Designing a minibinder against an Oerskovia nucleotidyltransferase domain

A tryptophan sat on a loop of the target, a nucleotidyltransferase domain-containing protein from Oerskovia, with several arginines around it. The site also took in a leucine-rich helix, a loop bearing a phenylalanine, and strands carrying both charges. Nothing here rests on binding measurements; every structure and effect was predicted.

Target sequence: MSLDPRELLRLLGGARRHRTDPTDDAVAVAARASNPYVAASIGRTRVSPFTTDLDLRIYLPRLAAEQPGTIAEVVEAAAMAAWRSSSRHVDAINLDIVLDQRRPEDRLGDGRAMRVSPLEHALGPGVLFSWRRLTFPEAELVRRFGARPQERSR

Starting minibinder, 70 residues with three helices: SPKIIDEFSPEQFDAFVELFYEKKNKIINKLKEKYSDEDEIFDAVSEDQQEFFYAVFRAINKYREEVAAQ

Structure prediction before any mutation:
Amino acid sequence: MSLDPRELLRLLGGARRHRTDPTDDAVAVAARASNPYVAASIGRTRVSPFTTDLDLRIYLPRLAAEQPGTIAEVVEAAAMAAWRSSSRHVDAINLDIVLDQRRPEDRLGDGRAMRVSPLEHALGPGVLFSWRRLTFPEAELVRRFGARPQERSR
Amino acid sequence: SPKIIDEFSPEQFDAFVELFYEKKNKIINKLKEKYSDEDEIFDAVSEDQQEFFYAVFRAINKYREEVAAQ
Repeated sequence: MSLDPRELLRLLGGARRHRTDPTDDAVAVAARASNPYVAASIGRTRVSPFTTDLDLRIYLPRLAAEQPGTIAEVVEAAAMAAWRSSSRHVDAINLDIVLDQRRPEDRLGDGRAMRVSPLEHALGPGVLFSWRRLTFPEAELVRRFGARPQERSR
Repeated sequence: SPKIIDEFSPEQFDAFVELFYEKKNKIINKLKEKYSDEDEIFDAVSEDQQEFFYAVFRAINKYREEVAAQ
């Protein structure tokens, strides 16, 4: 018998995004190297009762937004690099994008992730768009990039 | 080991989705009392609540993917 839907919502509301896994660093390095526009990246594995996902943030210069297809190409390259470098199975890659190269002196804290809906046309069906985060589900990752290297599944 | 949401019946899944949207709309409607612009409303949702929304969206999408794969 599965959990009561109300209890499941409570568990999701209490879930913490926390990983000290070294593969998060390797993923970040790979994503940063995937395309010259990627100025920085952060990767973190999120484990919940429902999924194991890779959360990826990439930082791009604002100039990337001047070419409509450029951000989509960068996103796809970063997702592919993260998919191939992950040391464990993930059910999806969740990605957000910060178009902010300004130093903290312009703003106190991190820049804001851009809205991702403008990328729907360029990235096409199979990628899910929600607010300021896009998601490559596992089936779409396999379709686009092939199966992950087997040596990491042992 | 199997994920918990895989054990939901279609009726339990529908109830889960309905409860989620009820909670989400309550939060969003409260923010609409202070903000009229959609971007301002979204930016006013706390990071913790945003992560909650994303976590539930992922669970919903995972369930639907597994059903579609049958």

Each trial made one substitution in the binder and compared the result with the reference, the best design up to that point. The starting design was the first reference.

The first trial changed isoleucine 28 to glutamate, in the binder's first helix, where the isoleucine had no steady contact with the target. Computed binding went down sharply, and no reliable pose emerged. Interface contacts did not explain this; a charge there may have disturbed the binder's own hydrophobic packing.

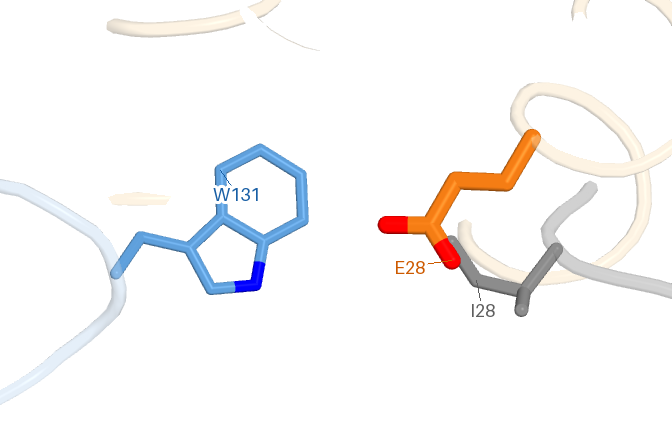
Isoleucine 28 to glutamate near the target's Trp131, with the old side chain gray, the new one orange and target residues blue. In every panel, a dashed line is a polar contact in that particular model; a bond that most other predictions lack is treated as absent in the text.

On the third helix, lysine 62 to histidine replaced a residue that lay against the target's Thr51 and formed a salt bridge with its Asp91. The design ranked about level with the reference, which stayed. Histidine made no lasting target contact, suggesting that the bridge was dispensable or that shifts elsewhere offset its loss.

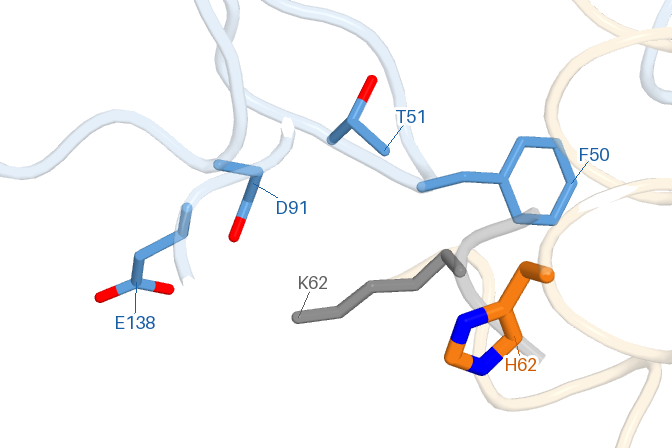
Lysine 62 to histidine, with the target's Phe50, Thr51 and Asp91.

Next came tyrosine 54 to glycine, also on the third helix. The tyrosine rested on the target's Ser130 and Arg133 and hydrogen-bonded to the backbone of Arg132. This design ranked far lower and could not be placed with confidence. Glycine removed the whole side chain and tends to destabilize helices, and either effect could have mattered.

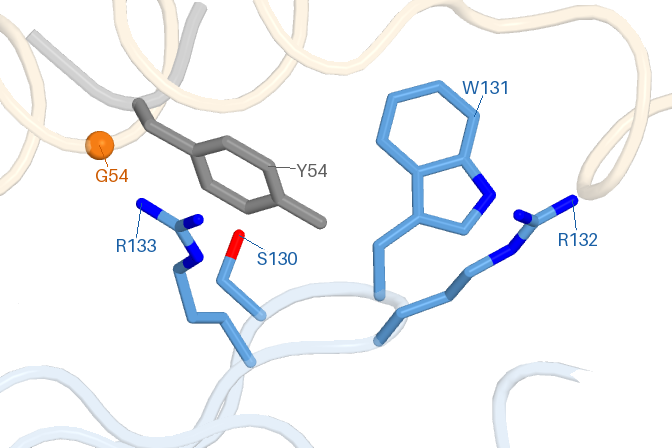
Tyrosine 54 to glycine, with the target's Ser130 through Arg133.

Lysine 62 to arginine revisited the partner of the target's Thr51 and Asp91. Computed binding went down. Despite its charge, arginine held neither contact, and the binder's Tyr54 lost its hydrogen bond. Histidine had given up the same salt bridge without a clear penalty, so the wider rearrangement seemed the likelier cause.

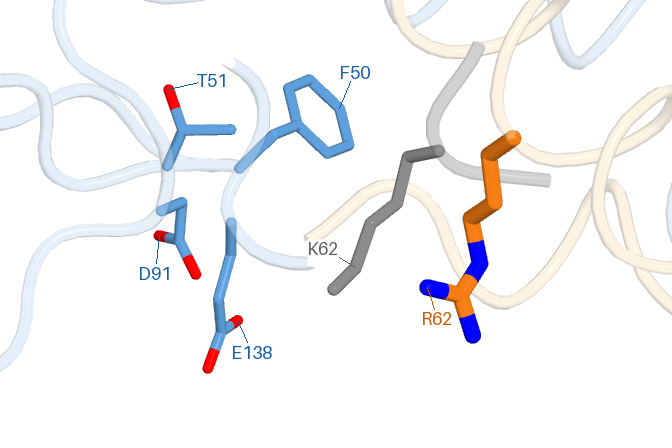
Lysine 62 to arginine, with the target's Phe50, Thr51 and Asp91.

Tyrosine 54 to leucine put a branched hydrocarbon in place of the ring that met the target's Ser130, Arg132 and Arg133. Computed binding fell steeply, leaving no dependable pose. Leucine suits helices well, so this result and the glycine one together pointed to a need for something in the tyrosine side chain itself.

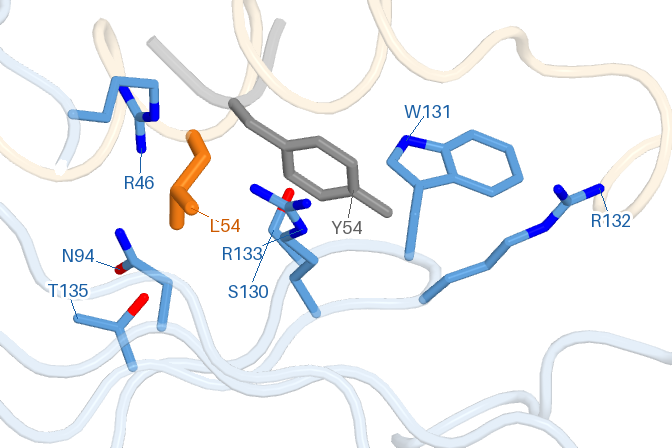
Tyrosine 54 to leucine, with the target's Arg46, Asn94, Ser130 and Arg133.

About a helical turn along, phenylalanine 57 to leucine altered a residue that leaned on the target's Ser130. The variant ranked far lower, and its placement was uncertain. Perhaps the smaller side chain could not cover the target's loop as a broad, flat ring did.

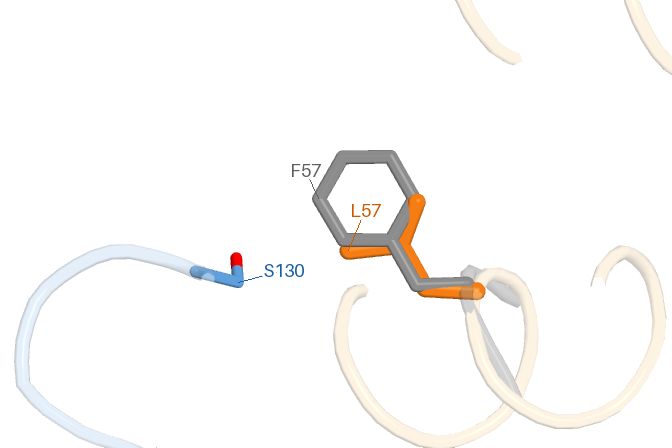
Phenylalanine 57 to leucine, with the target's Ser130.

The binder's Arg58 touched the target's Asn94 and formed a salt bridge with its Asp53. With arginine 58 to glutamate, computed binding went down a long way. No convincing complex was predicted, probably because the substitution turned attraction to Asp53 into repulsion between negative charges.

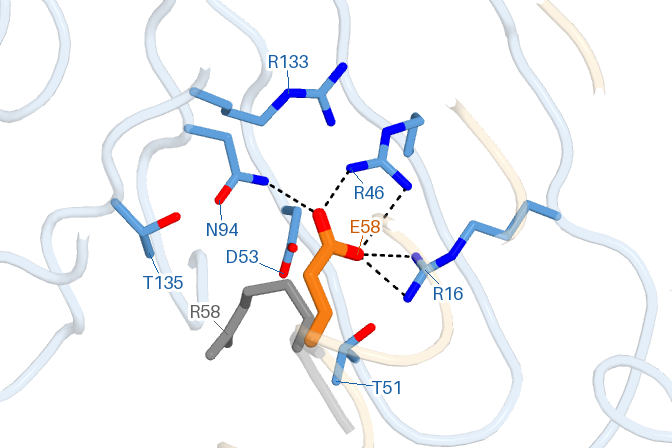
Arginine 58 to glutamate, with the target's Asp53, Asn94 and neighbors.

Tyrosine 54 to phenylalanine removed only the hydroxyl from the residue that packed against the target's Ser130 and Arg133 and hydrogen-bonded to the Arg132 backbone. Computed binding went up, and this design became the reference. The ring kept Arg133 but now met Arg46 and Asn94 of the target, while the binder's Ile28 reached the target's Trp131. Without the hydrogen bond, the ring was apparently free to settle between the arginines, whose flat charged groups pair well with aromatic faces.

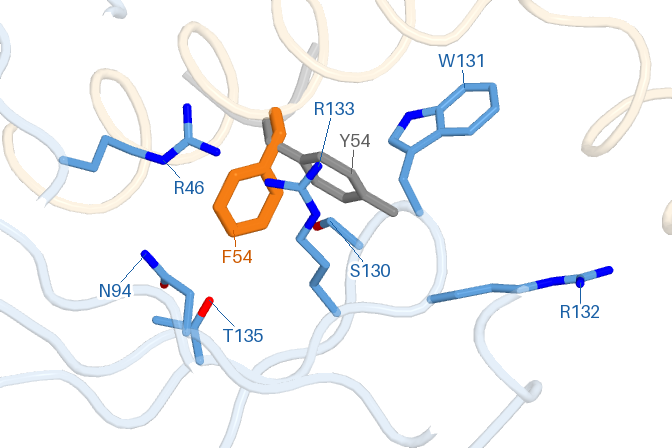
Tyrosine 54 to phenylalanine, with the target's Arg46, Asn94, Ser130, Arg132 and Arg133.

In the binder's N-terminal loop, lysine 3 to glutamate reversed the charge of a residue that now only grazed the target's Phe50. The design ranked far below the reference and had no trustworthy pose. So light a contact could not account for that, although added negative charge near the target's Asp91 might have contributed.

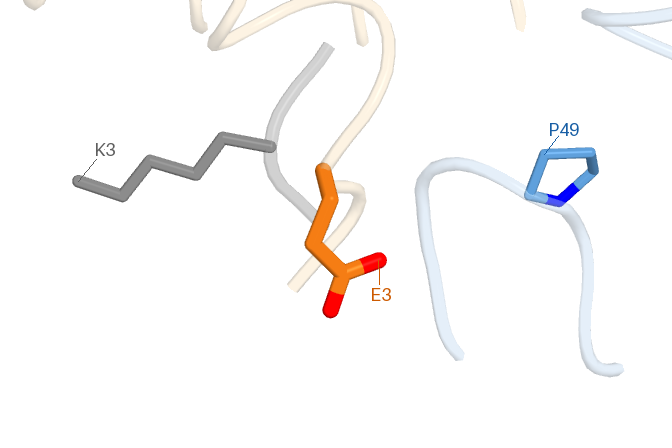
Lysine 3 to glutamate, with the target's Pro49.

Valine 56 to threonine introduced a hydroxyl, with little change of shape, where the third helix sat against the target's Leu9. It ranked higher and was carried forward with Phe54 as the new reference. Threonine merely brushed the target's Leu9 and Leu12, and the contacts offered no clear reason for the gain.

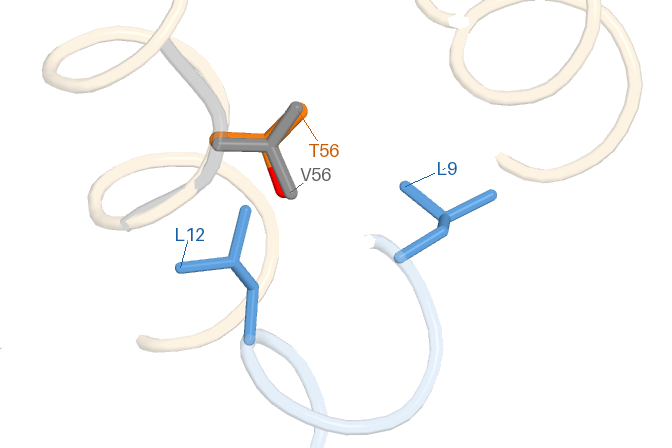
Valine 56 to threonine, with the target's Leu9 and Leu12.

Phenylalanine 54 to tyrosine then restored the hydroxyl to the ring lying against the target's Arg46, Asn94 and Arg133. Computed binding went down heavily. Tyrosine left Arg46 and Asn94, packed against Ser130, Trp131 and Arg133, and recovered its hydrogen bond to the Arg132 backbone. This supported the idea that the hydroxyl held the ring in a less favorable position: an extra hydrogen bond need not improve a design.

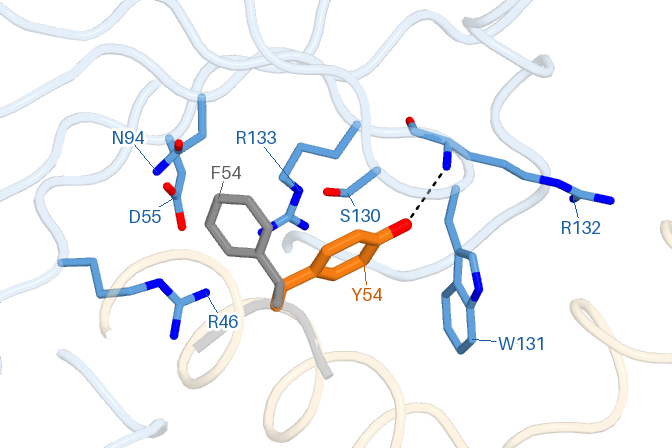
Phenylalanine 54 to tyrosine, with the target's Arg46, Asn94 and Ser130 through Arg133.

Toward the end of the third helix, glutamate 65 to isoleucine changed a residue in faint contact with the target's Pro137 and Ala139. The result ranked lower. Isoleucine did pack against Pro137, but the binder's Pro2 and Glu7 came away from the target's Phe50, which may have outweighed the local gain.

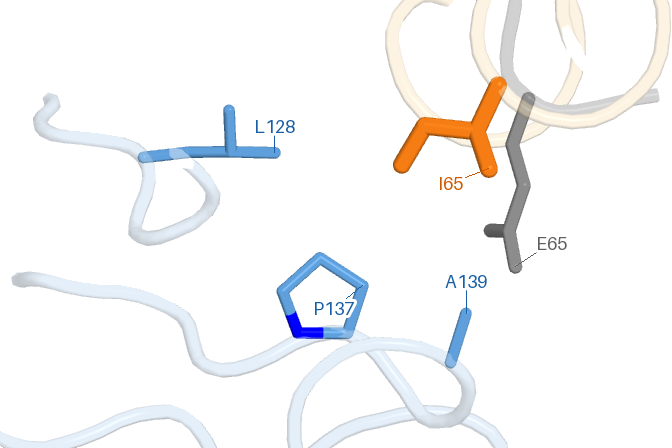
Glutamate 65 to isoleucine, with the target's Leu128, Pro137 and Ala139.

On the second helix, the binder's Glu38 formed a salt bridge with the target's Arg115. After glutamate 38 to lysine, computed binding went down. The lysine sat close to that same arginine, so repulsion between like charges was the probable reason.

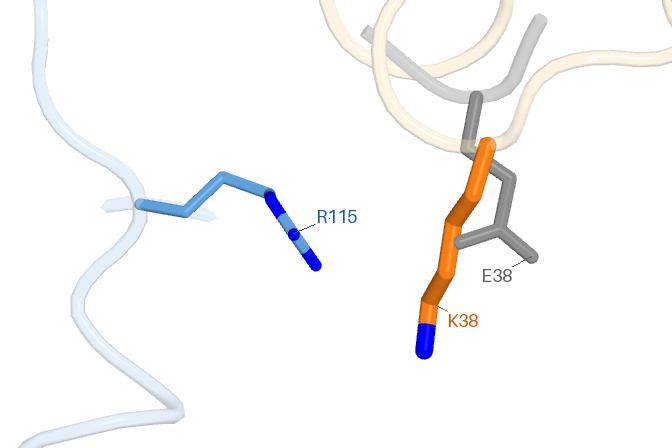
Glutamate 38 to lysine, with the target's Arg115.

Valine 45 to methionine lengthened a side chain that nestled against the target's Trp131 from the loop after the second helix. This design ranked much lower. Methionine found no steady target contact, and the binder's Ile28 also lost Trp131. The fit around the tryptophan seemed to call for a compact residue.

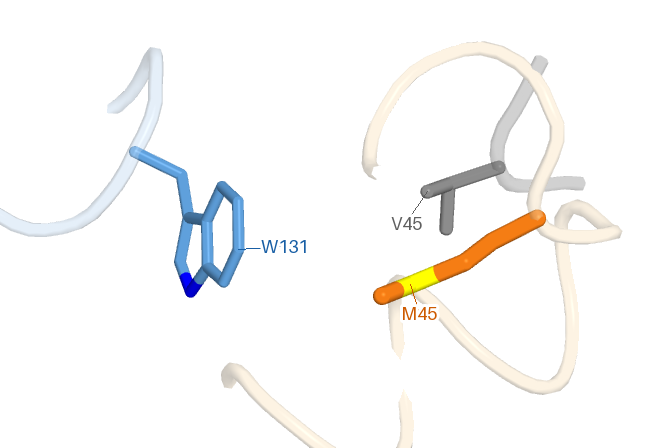
Valine 45 to methionine, with the target's Trp131.

The following trial took phenylalanine 8 to methionine in the N-terminal loop, where the ring covered the target's Leu3, Pro5 and Leu8. Computed binding went down. Methionine kept Leu8 and reached the target's Phe50 but let go of Leu3 and Pro5, suggesting that a flexible chain spanned this hydrophobic patch less well than a ring.

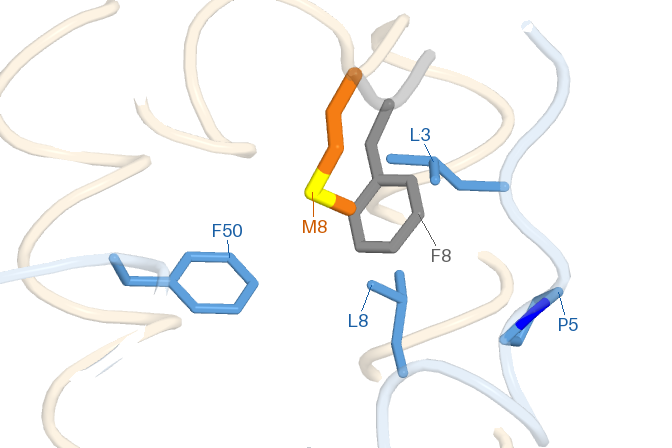
Phenylalanine 8 to methionine, with the target's Leu3, Pro5, Leu8 and Phe50.

Isoleucine 41 to valine trimmed a second-helix residue that scarcely reached the target's Trp131. Computed binding was essentially unchanged, and the reference was kept. Valine had no persistent target contact, so the original touch had presumably contributed little.

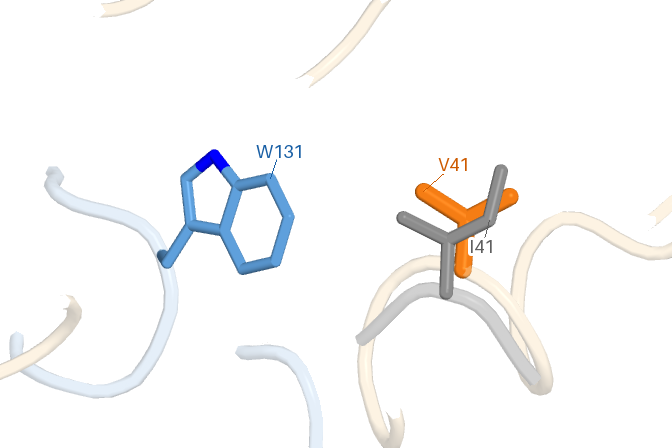
Isoleucine 41 to valine, with the target's Trp131.

Back in the N-terminal loop, isoleucine 4 to arginine replaced a side chain packed against the target's Phe50. The design fell far lower in the ranking. Arginine only skimmed the ring, and the binder's Pro2 and Glu7 lost it too. A hydrophobic residue here probably helped hold the whole loop against the target.

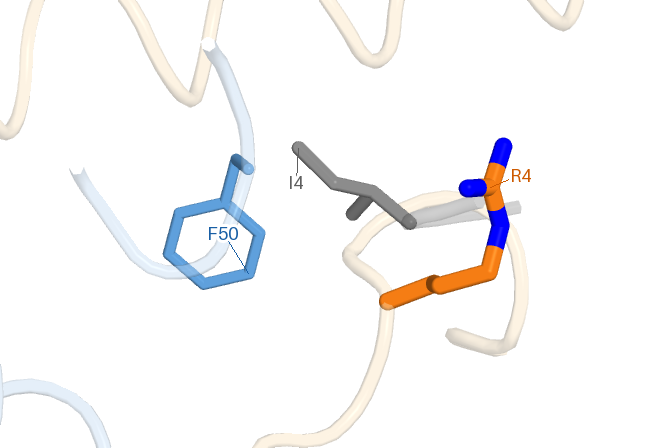
Isoleucine 4 to arginine by the target's Phe50, with the old binder laid onto the new pose.

Glutamate 7 to tyrosine changed a nearby residue that lay against the target's Leu3 and Phe50. It ranked about the same, leaving the reference in place. Tyrosine kept Phe50 but not Leu3. Elsewhere, new salt bridges formed while the binder's Phe42 lost some packing, and these shifts may have cancelled out.

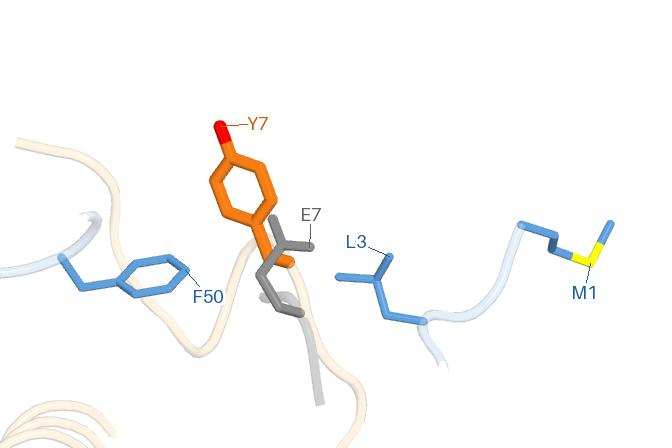
Glutamate 7 to tyrosine, with the target's Met1, Leu3 and Phe50.

Phenylalanine 54 to leucine exchanged the ring beside the target's Arg46, Asn94 and Arg133 for an aliphatic side chain. Computed binding went down greatly, and no pose could be assigned with confidence. As with the earlier leucine, hydrophobicity alone seemed insufficient at this position.

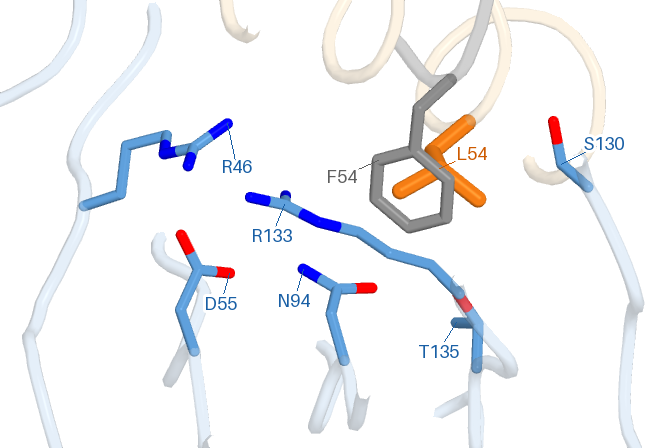
Phenylalanine 54 to leucine, with the target's Arg46, Asn94 and Arg133.

The best design overall carried two substitutions, tyrosine 54 to phenylalanine and valine 56 to threonine. It ranked far higher than the start, and its interface was predicted with confidence.

Final sequence: SPKIIDEFSPEQFDAFVELFYEKKNKIINKLKEKYSDEDEIFDAVSEDQQEFFFATFRAINKYREEVAAQ

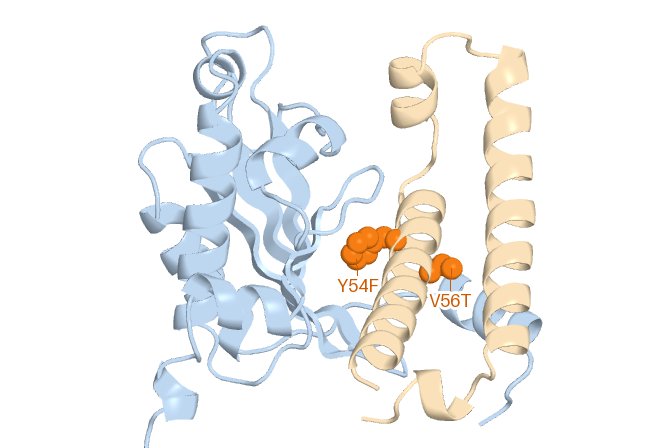
The final complex, with the target pale blue, the binder pale orange and the side chains that differ from the start as orange spheres.

The predictions favored a binder built around its third helix. Position 54 did best with phenylalanine against the target's Arg46, Asn94 and Arg133; tyrosine ranked lower, and leucine and glycine gave no reliable pose. Position 57 preferred phenylalanine to leucine over the target's Leu128, Phe129 and Ser130, and position 58 preferred arginine to glutamate opposite the target's Asp53. Threonine outranked valine at 56, for reasons that remained unclear.

Around that helix, the predictions favored hydrophobic side chains of matching shape: Ile4 on the target's Phe50, Phe8 on its Leu3, Pro5 and Leu8, and Ile28 and a compact Val45 on its Trp131. The target's Arg115 was better met by an acid at binder position 38. The binder's Phe16, Leu19, Phe20 and Phe52 covered the leucine-rich helix, Phe42 lay on Trp131, and Asp39, Asp43 and Glu51 paired with target arginines, but none of these was varied.

Positions 7 and 41 each tolerated the substitution tried, and position 62 accepted histidine, though none of these brought a predicted gain. The changes to avoid, by these predictions, were losing the rings at 8, 54 or 57, reversing the charges at 3, 38 or 58, putting a charge at 4 or 28, lengthening 45, and placing arginine at 62 or isoleucine at 65.